The target is a TPR repeat-containing protein from Cuniculiplasma.

Target sequence: MGFLSLRRNRTKSAVVNLESENDRIEPYMVKVLEKDHEKRTMNYEKNSSLAYEYVSSSLILAEVYAKIGKMDDARKLLDSSKNEIDKIESVEKRNTMETLYGKVEKRIH

Starting minibinder sequence: MKKISVEEAYERMLRFIKKIFPEFAKDFEEIRDEAIEFLEKIRRGELKTEEEPDEEIEKSPSGKARDAMIIGSAVRLKELKEELEQ

Co-folded model of the target and the binder:
């Protein structure tokens, strides 16, 4: 924060850029999402009507894995969810998952 | 030490969702009242551990709104608890 001499000549861009600090991925977040994915995977194995919950938890976790550099883990979740998206009955939910799938796939390349 | 309101905590969660998971931003906006109630429980000390946040999340609306709530609550729950006004 060397701000006194620079403030004469610059805007306070650091104060305006609060979002960069708020988008950091903490280990706690990863742990919560891993637990949610594990639960939804078990539920999907027991009930084939729960495809959305399985896919959404997989892709949310994959996006987070990609952001923290765990690309192989993200790819595994992409691969396991790829053919399950078509089993989502809701058009809106399926479209959201197709969008998220494409985002994660693009990020891991 | 800086303290924030539950409304400011909600706005921080929404900003994170808009940036990282914009696909769920509208859904999180639609459940603002439920998210505020969740944050009030955190502020009052009524949620204790990772297990209790999971249980409270399961009471959320289904579908994309539930995903938005899971994402929002996972962002910085520990830090938000320390920053919320008593």
């Amino acid at each position: 924060m060397g701000f006194l001499s620079l403030r004469r000549n610059r805007t306070k861009s650091a104060v305006v850029n609060l979002e960069s600090e708020n988008d950091r991925i903490e280990p706690y977040m990863v742990k919560v999402l891993e637990k949610d994915h594990e639960k939804r995977t078990m539920n999907y194995e027991k009930n084939s009507s729960l495809a959305y919950e399985y896919v959404s938890s997989s892709l949310i976790l994959a996006e987070v894995y990609a952001k923290i550099g765990k690309m192989d883990d993200a790819r595994k979740l992409l691969d396991s969810s790829k053919n399950e998206i078509d089993k989502i009955e809701s058009v809106e939910k399926r479209n959201t998952m197709e969008t998220l799938y494409g985002k994660v796939e693009k990020r891991i390349h | 030490m800086k303290k924030i309101s539950v409304e400011e905590a909600y706005e921080r969660m929404l900003r994170f969702i808009k940036k990282i998971f914009p696909e769920f931003a509208k859904d999180f906006e639609e459940i603002r009242d439920e998210a505020i109630e969740f944050l009030e429980k955190i502020r009052r000390g009524e949620l204790k551990t990772e297990e209790e946040p999971d249980e409270e999340i399961e009471k959320s609306p289904s579908g994309k709104a539930r995903d938005a709530m899971i994402i929002g609550s996972a962002v910085r729950l520990k830090e938000l608890k320390e920053e919320l006004e008593q």

All structures and binding outcomes here are predicted by computation, not measured.

The first candidate, E23W+R66Q, is predicted to diminish binding sharply. In the starting design, binder Glu23 forms a salt bridge with target Lys103 and rests against Thr96, while binder Arg66 lies beside the similarly charged target Arg40. Both mutations remove a charge, but the complex is too uncertain to show which matters.

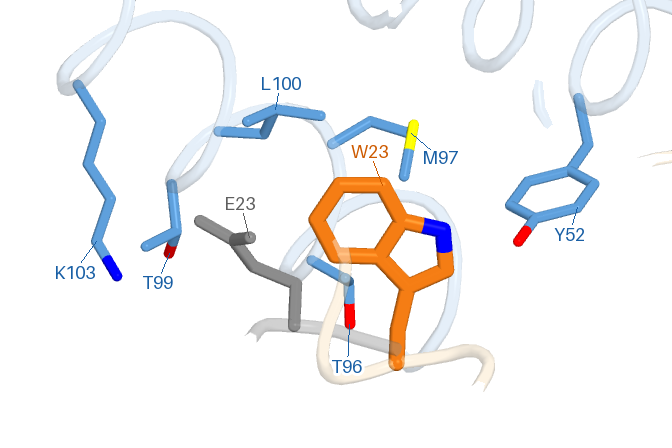
E23W near target Thr96 and Lys103, with the old side chain gray, the new one orange and target residues blue. In every panel, a dashed line is a polar contact in that particular model; the text goes by what most predictions agree on, which may be fewer bonds.

S73T+R76N is expected to help, and becomes the best design so far. Neither new side chain holds a steady contact. Losing Arg76 in helix 4 costs a hydrogen bond to the backbone of target Glu21, but may relieve repulsion from target Arg24. Elsewhere, binder Phe24 reaches target Leu100, and binder Arg66 pairs with target Glu53.

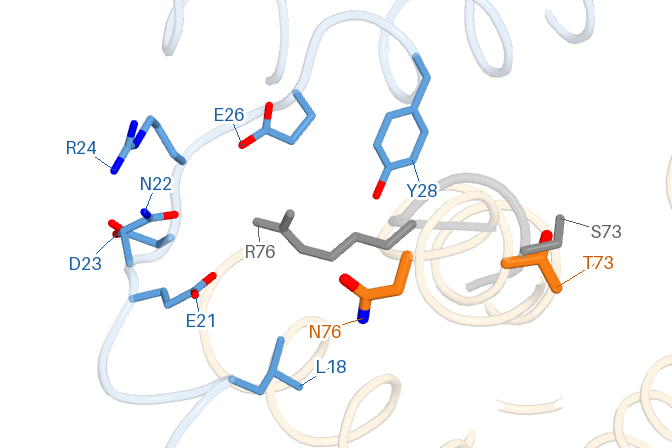
R76N and S73T, with target Glu21, Arg24 and Glu26.

R66K+K81L is predicted to diminish binding greatly. The binder docks differently, and its residue 66 trades the salt bridge with target Glu53 for a place against target Lys93, another positive charge. Binder position 81 has no lasting contact before or after.

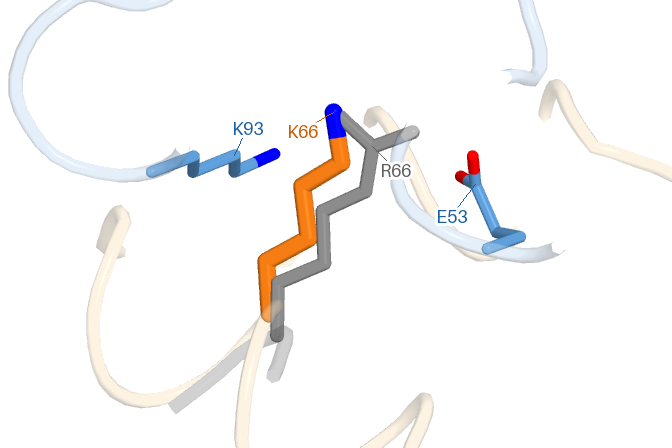
R66K with target Glu53 and Lys93, the old binder overlaid on the new pose.

R15A+K64R+L77I is expected to hurt. At binder position 64, arginine keeps the salt bridge to target Glu92 but loses lysine's hydrogen bond to Thr96 and contact with Tyr52, perhaps because its broader tip fits less well. Binder Ile77 meets target Tyr28 more fully, Ala15 makes no steady contact, and Arg66 loses target Glu53.

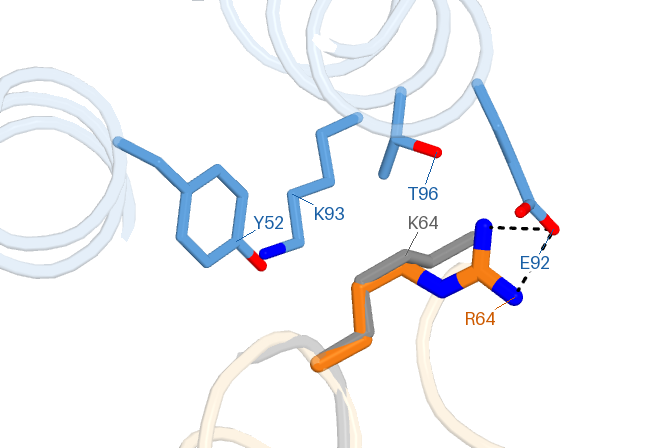
K64R among target Tyr52, Glu92 and Thr96.

D33E+R66K is also predicted to diminish binding. Binder position 33 stays out of the interface, while Lys66, in a changed pose, fails to keep arginine's salt bridge with target Glu53.

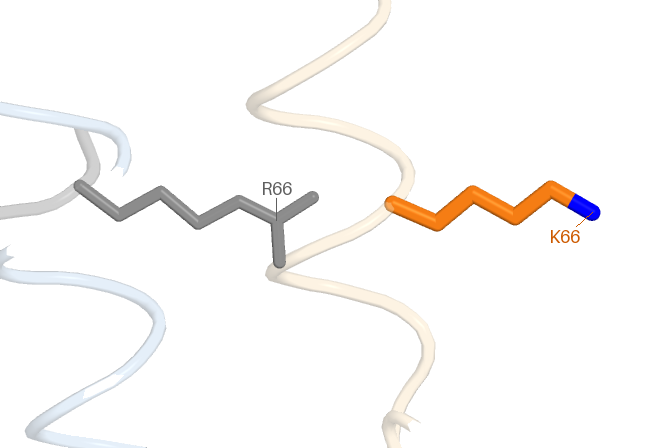
R66K, the old binder overlaid on the new pose, with no target residue close enough to draw.

I20D+F24V+K78I is expected to hurt badly, and yields no reliable complex. Binder Ile20 normally leans on target Lys67, and binder Phe24 covers target Ile60 and Leu100. Charging one and shrinking the other plausibly weakens the hydrophobic contact. Binder Lys78 only grazes target Tyr28 beforehand.

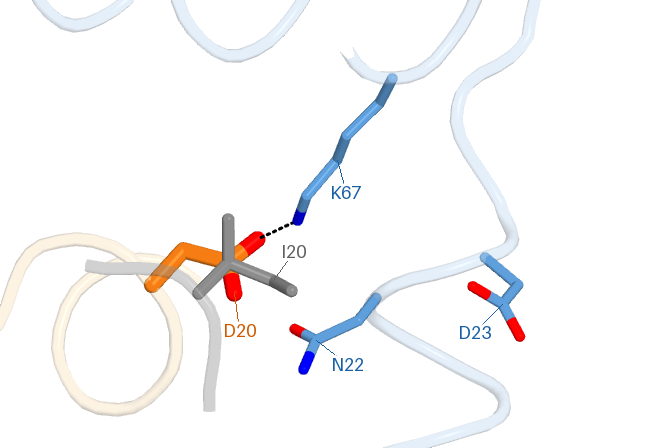
I20D near target Asp23 and Lys67.

With I70V+K78E, binding is predicted to diminish. Both mutations lie in helix 4: the shorter Val70 loses isoleucine's contact with target Asp36, and Glu78 loses lysine's light touch on target Tyr28. The whole binder repositions, so either could be responsible.

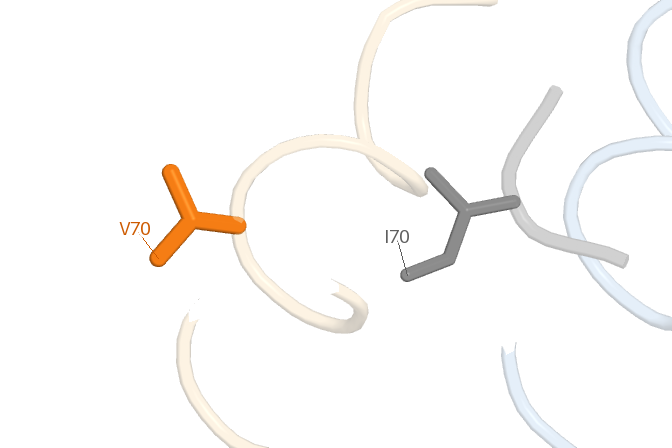
I70V, the old binder overlaid on the new pose, with no target residue in range.

F21M+G63L, a pair of loop mutations, is expected to hurt. Binder Phe21 lies across target Ile60, Glu63 and Val64; in a different pose, methionine gives up Val64 and reaches Leu59 and Leu100. Binder Leu63 loses glycine's faint contacts. A flexible chain may replace the flat ring poorly, or the loop may need glycine's backbone freedom.

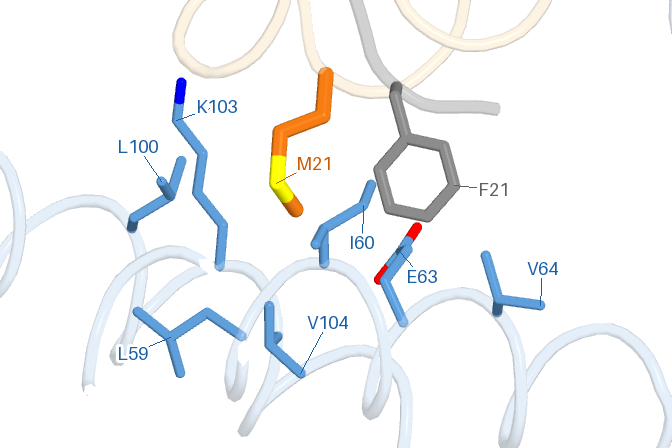
F21M with target Leu59, Ile60, Glu63, Val64 and Leu100.

F16L+I20L is predicted to diminish binding severely, leaving the placement uncertain. In helix 1, binder Phe16 covers target Ile25 and Met29, and binder Ile20 hydrogen-bonds through its backbone to target Lys103. Both replacements are hydrophobic, which suggests that size and shape matter too.

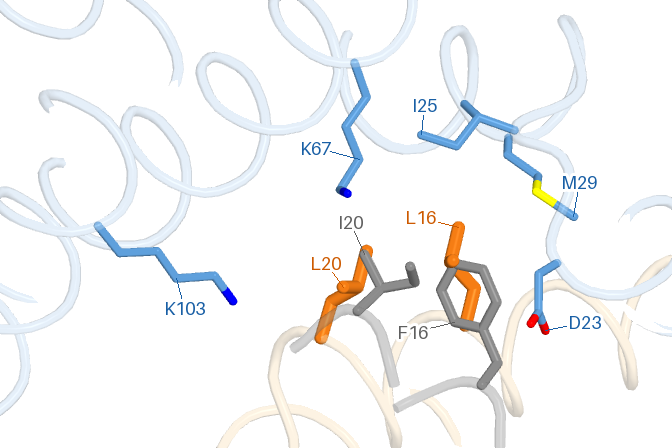
F16L and I20L near target Ile25, Met29, Lys67 and Lys103.

E8W+E58R+I71V is expected to hurt considerably. Reversing the charge of binder Glu58 in helix 3 removes its salt bridge with target Lys39, and probably makes that neighborhood repulsive. The binder settles elsewhere, its Val71 no longer touching target Ile60 and its Trp8 finding no steady partner.

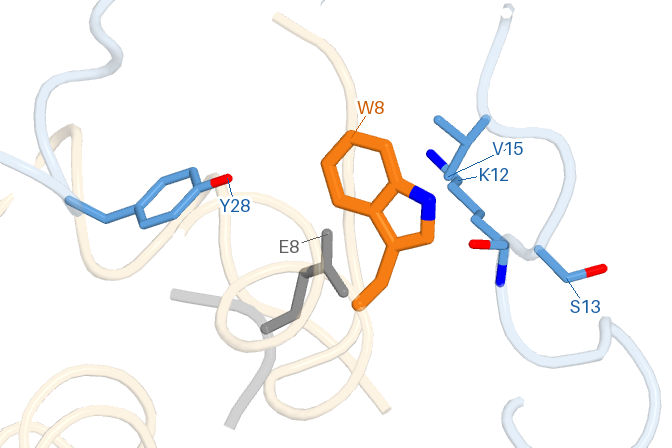
E8W near target Lys12, Val15 and Tyr28, the old binder overlaid on the new pose.

S60I+R66K+K81L is predicted to boost binding, and all three mutations are carried forward. R66K+K81L alone fared much worse from the same parent, so S60I makes the difference in this combination. Yet binder Ile60 has no steady target contact, and Lys66 now only brushes target Arg40 and Glu53. Isoleucine may instead reshape its loop: the pose shifts, and binder Ser62 gains a hydrogen bond to target Glu53.

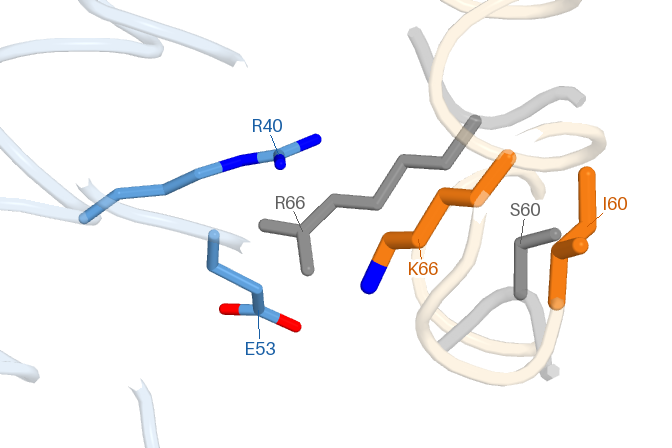
R66K and S60I, with target Arg40 and Glu53.

K64N+E83I is expected to hurt substantially. Short, neutral asparagine loses binder Lys64's salt bridge to target Glu92 and hydrogen bond to Thr96, a likely cause since binder position 83 stays outside the interface. The new Ser62 hydrogen bond also disappears as the binder shifts.

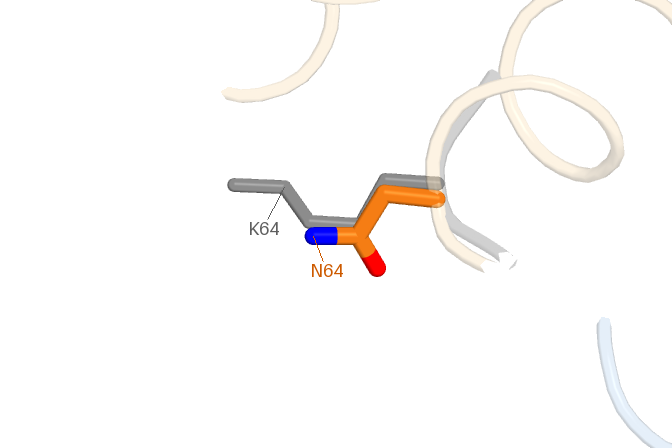
K64N, the old binder overlaid on the new pose, with no target residue near enough to show.

R12H+P53I is predicted to boost binding and gives the new best design so far. Neither position contacts the target steadily, but binder Glu50 gains a hydrogen bond to target Tyr28 and a salt bridge with Lys35. Removing proline from helix 3 may let that helix sit better, although the two mutations are not tested separately.

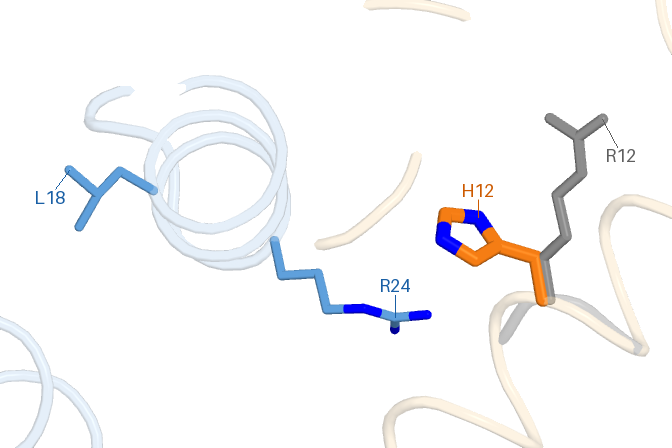
R12H with target Leu18 and Arg24.

G63Y+I71V is expected to hurt. Binder Tyr63 contacts target Tyr52, Glu92 and Lys93 and hydrogen-bonds to Thr96, while binder Val71 still touches target Ile60. However, the pose shifts, separating binder Phe24 from target Leu100, Glu50 from target Tyr28, and Glu58 from target Lys39. Local gains appear to be outweighed by distant losses.

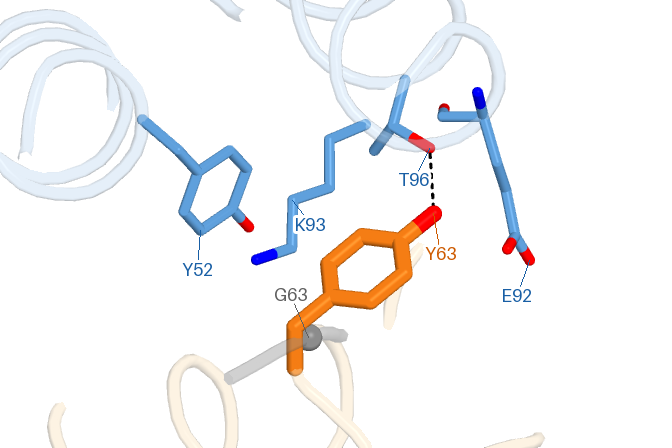
G63Y among target Tyr52, Glu92, Lys93 and Thr96, the old binder overlaid on the new pose.

For E58S+I71L, predicted binding diminishes steeply. Serine cannot make binder Glu58's salt bridges to target Lys39 and Arg40. In the resulting pose, binder residue 71 leaves target Ile60 for Thr96. Either the lost charge or leucine's different branching could drive the rearrangement.

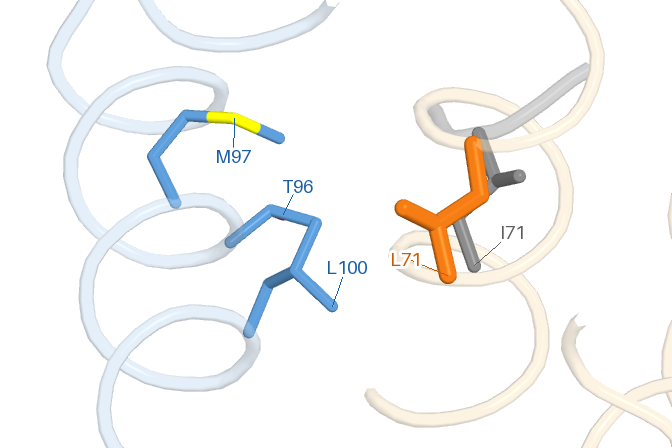
I71L near target Thr96, Met97 and Leu100, the old binder overlaid on the new pose.

G63W+K64W is expected to hurt greatly. The binder's adjacent tryptophans both lie against target Tyr52 and Lys93, but Lys64's salt bridge and hydrogen bond are gone. Their bulk probably displaces the binder, whose Phe24 loses target Leu100 and whose Glu50 loses target Tyr28 and Lys35.

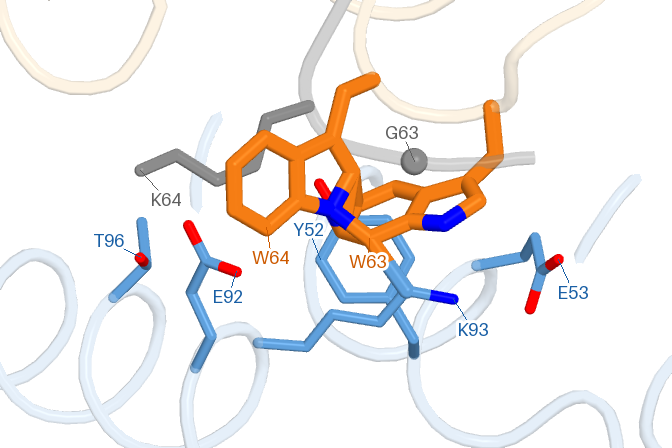
K64W and G63W with target Tyr52, Glu92, Lys93 and Thr96.

I20L+E23Q+L81D is predicted to diminish binding. Binder Leu20 keeps the backbone hydrogen bond to target Lys103 but moves from Lys67 to Glu63. Neutral Gln23 touches target Thr96 and Leu100 while giving up the Lys103 salt bridge. Binder Asp81 meets target Lys12, and helix 4 gains backbone hydrogen bonds to target Val15 and Asn17, apparently without making up the loss.

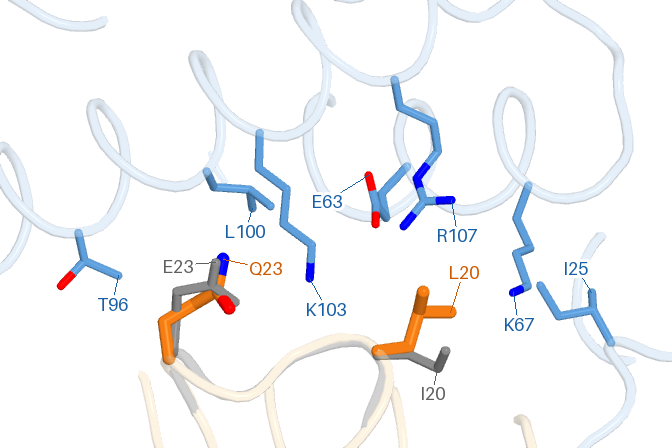
I20L and E23Q near target Glu63, Lys67, Thr96 and Lys103, the old binder overlaid on the new pose.

I20F+F21N+G63T is expected to hurt markedly. Binder Phe20 spreads onto target Ile25, Glu63 and Val64, and binder Thr63 hydrogen-bonds to target Lys93. Binder Asn21 hydrogen-bonds to target Glu63 but abandons Ile60 and Val64, probably a poor exchange on a nonpolar patch. Binder Phe16 and Phe24 also slip off target Ile25 and Leu100, respectively.

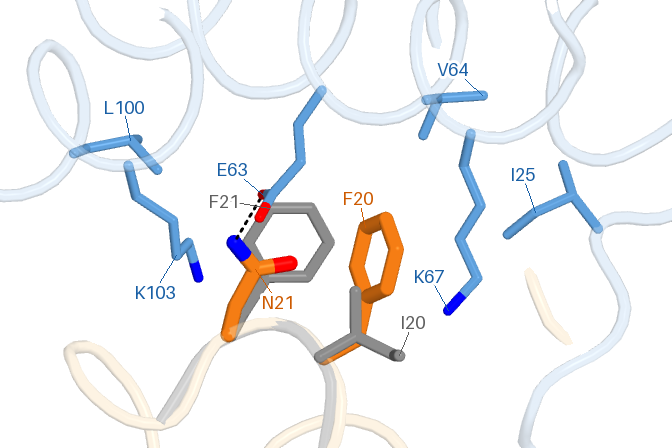
I20F and F21N near target Ile25, Glu63 and Val64, the old binder overlaid on the new pose.

G63A+A74P is predicted to diminish binding strongly. Binder Ala74 nestles against target Met29, Val32 and Leu33. Proline, which lacks a backbone amide hydrogen and may distort helix 4, loses all of these contacts. Binder Ala63 finds no steady partner, and the shifted binder loses its hydrogen bonds from Glu50 and Ser62.

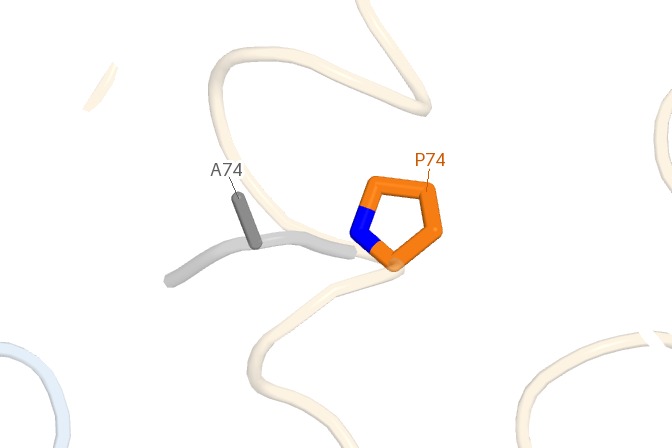
A74P, the old binder overlaid on the new pose, with no target residue within drawing range.

The best design overall combines S73T+R76N, S60I+R66K+K81L and R12H+P53I. It has a confidently modelled interface and is predicted to bind far better than the starting design.

Final sequence: MKKISVEEAYEHMLRFIKKIFPEFAKDFEEIRDEAIEFLEKIRRGELKTEEEIDEEIEKIPSGKAKDAMIIGTAVNLKELLEELEQ

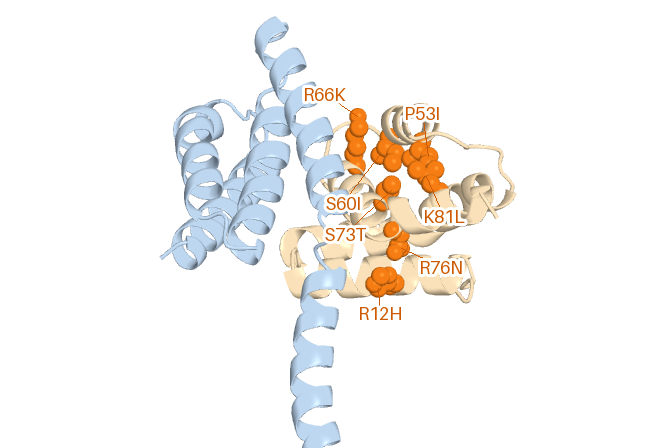
The final complex, with the target pale blue, the binder pale orange and side chains that differ from the start as orange spheres.

Against this target, the predictions favor a closely fitted hydrophobic center. Binder Phe16 covers target Ile25 and Met29, while binder Phe21, Phe24 and Ile71 gather around target Ile60. Binder Ile20 adjoins target Lys67, and small, helix-compatible Ala74 fits against target Met29, Val32 and Leu33.

Around that center, they favor complementary charges: binder Glu23 for target Lys103, Glu50 for target Lys35, Glu58 for target Lys39 and Arg40, and Lys64 for target Glu92 and Thr96. Binder Ser62 and Lys66 engage target Glu53, and binder Asp67 hydrogen-bonds to target Tyr52 and Ser56.

The predictions argue against shrinking the aromatic residues or making them polar, removing those charges, putting proline at binder position 74, or replacing binder Gly63, although each of these is tested only alongside other mutations. They favor exploring positions that border the interface, where mutations making little direct contact accompany better interactions by the residues already in place.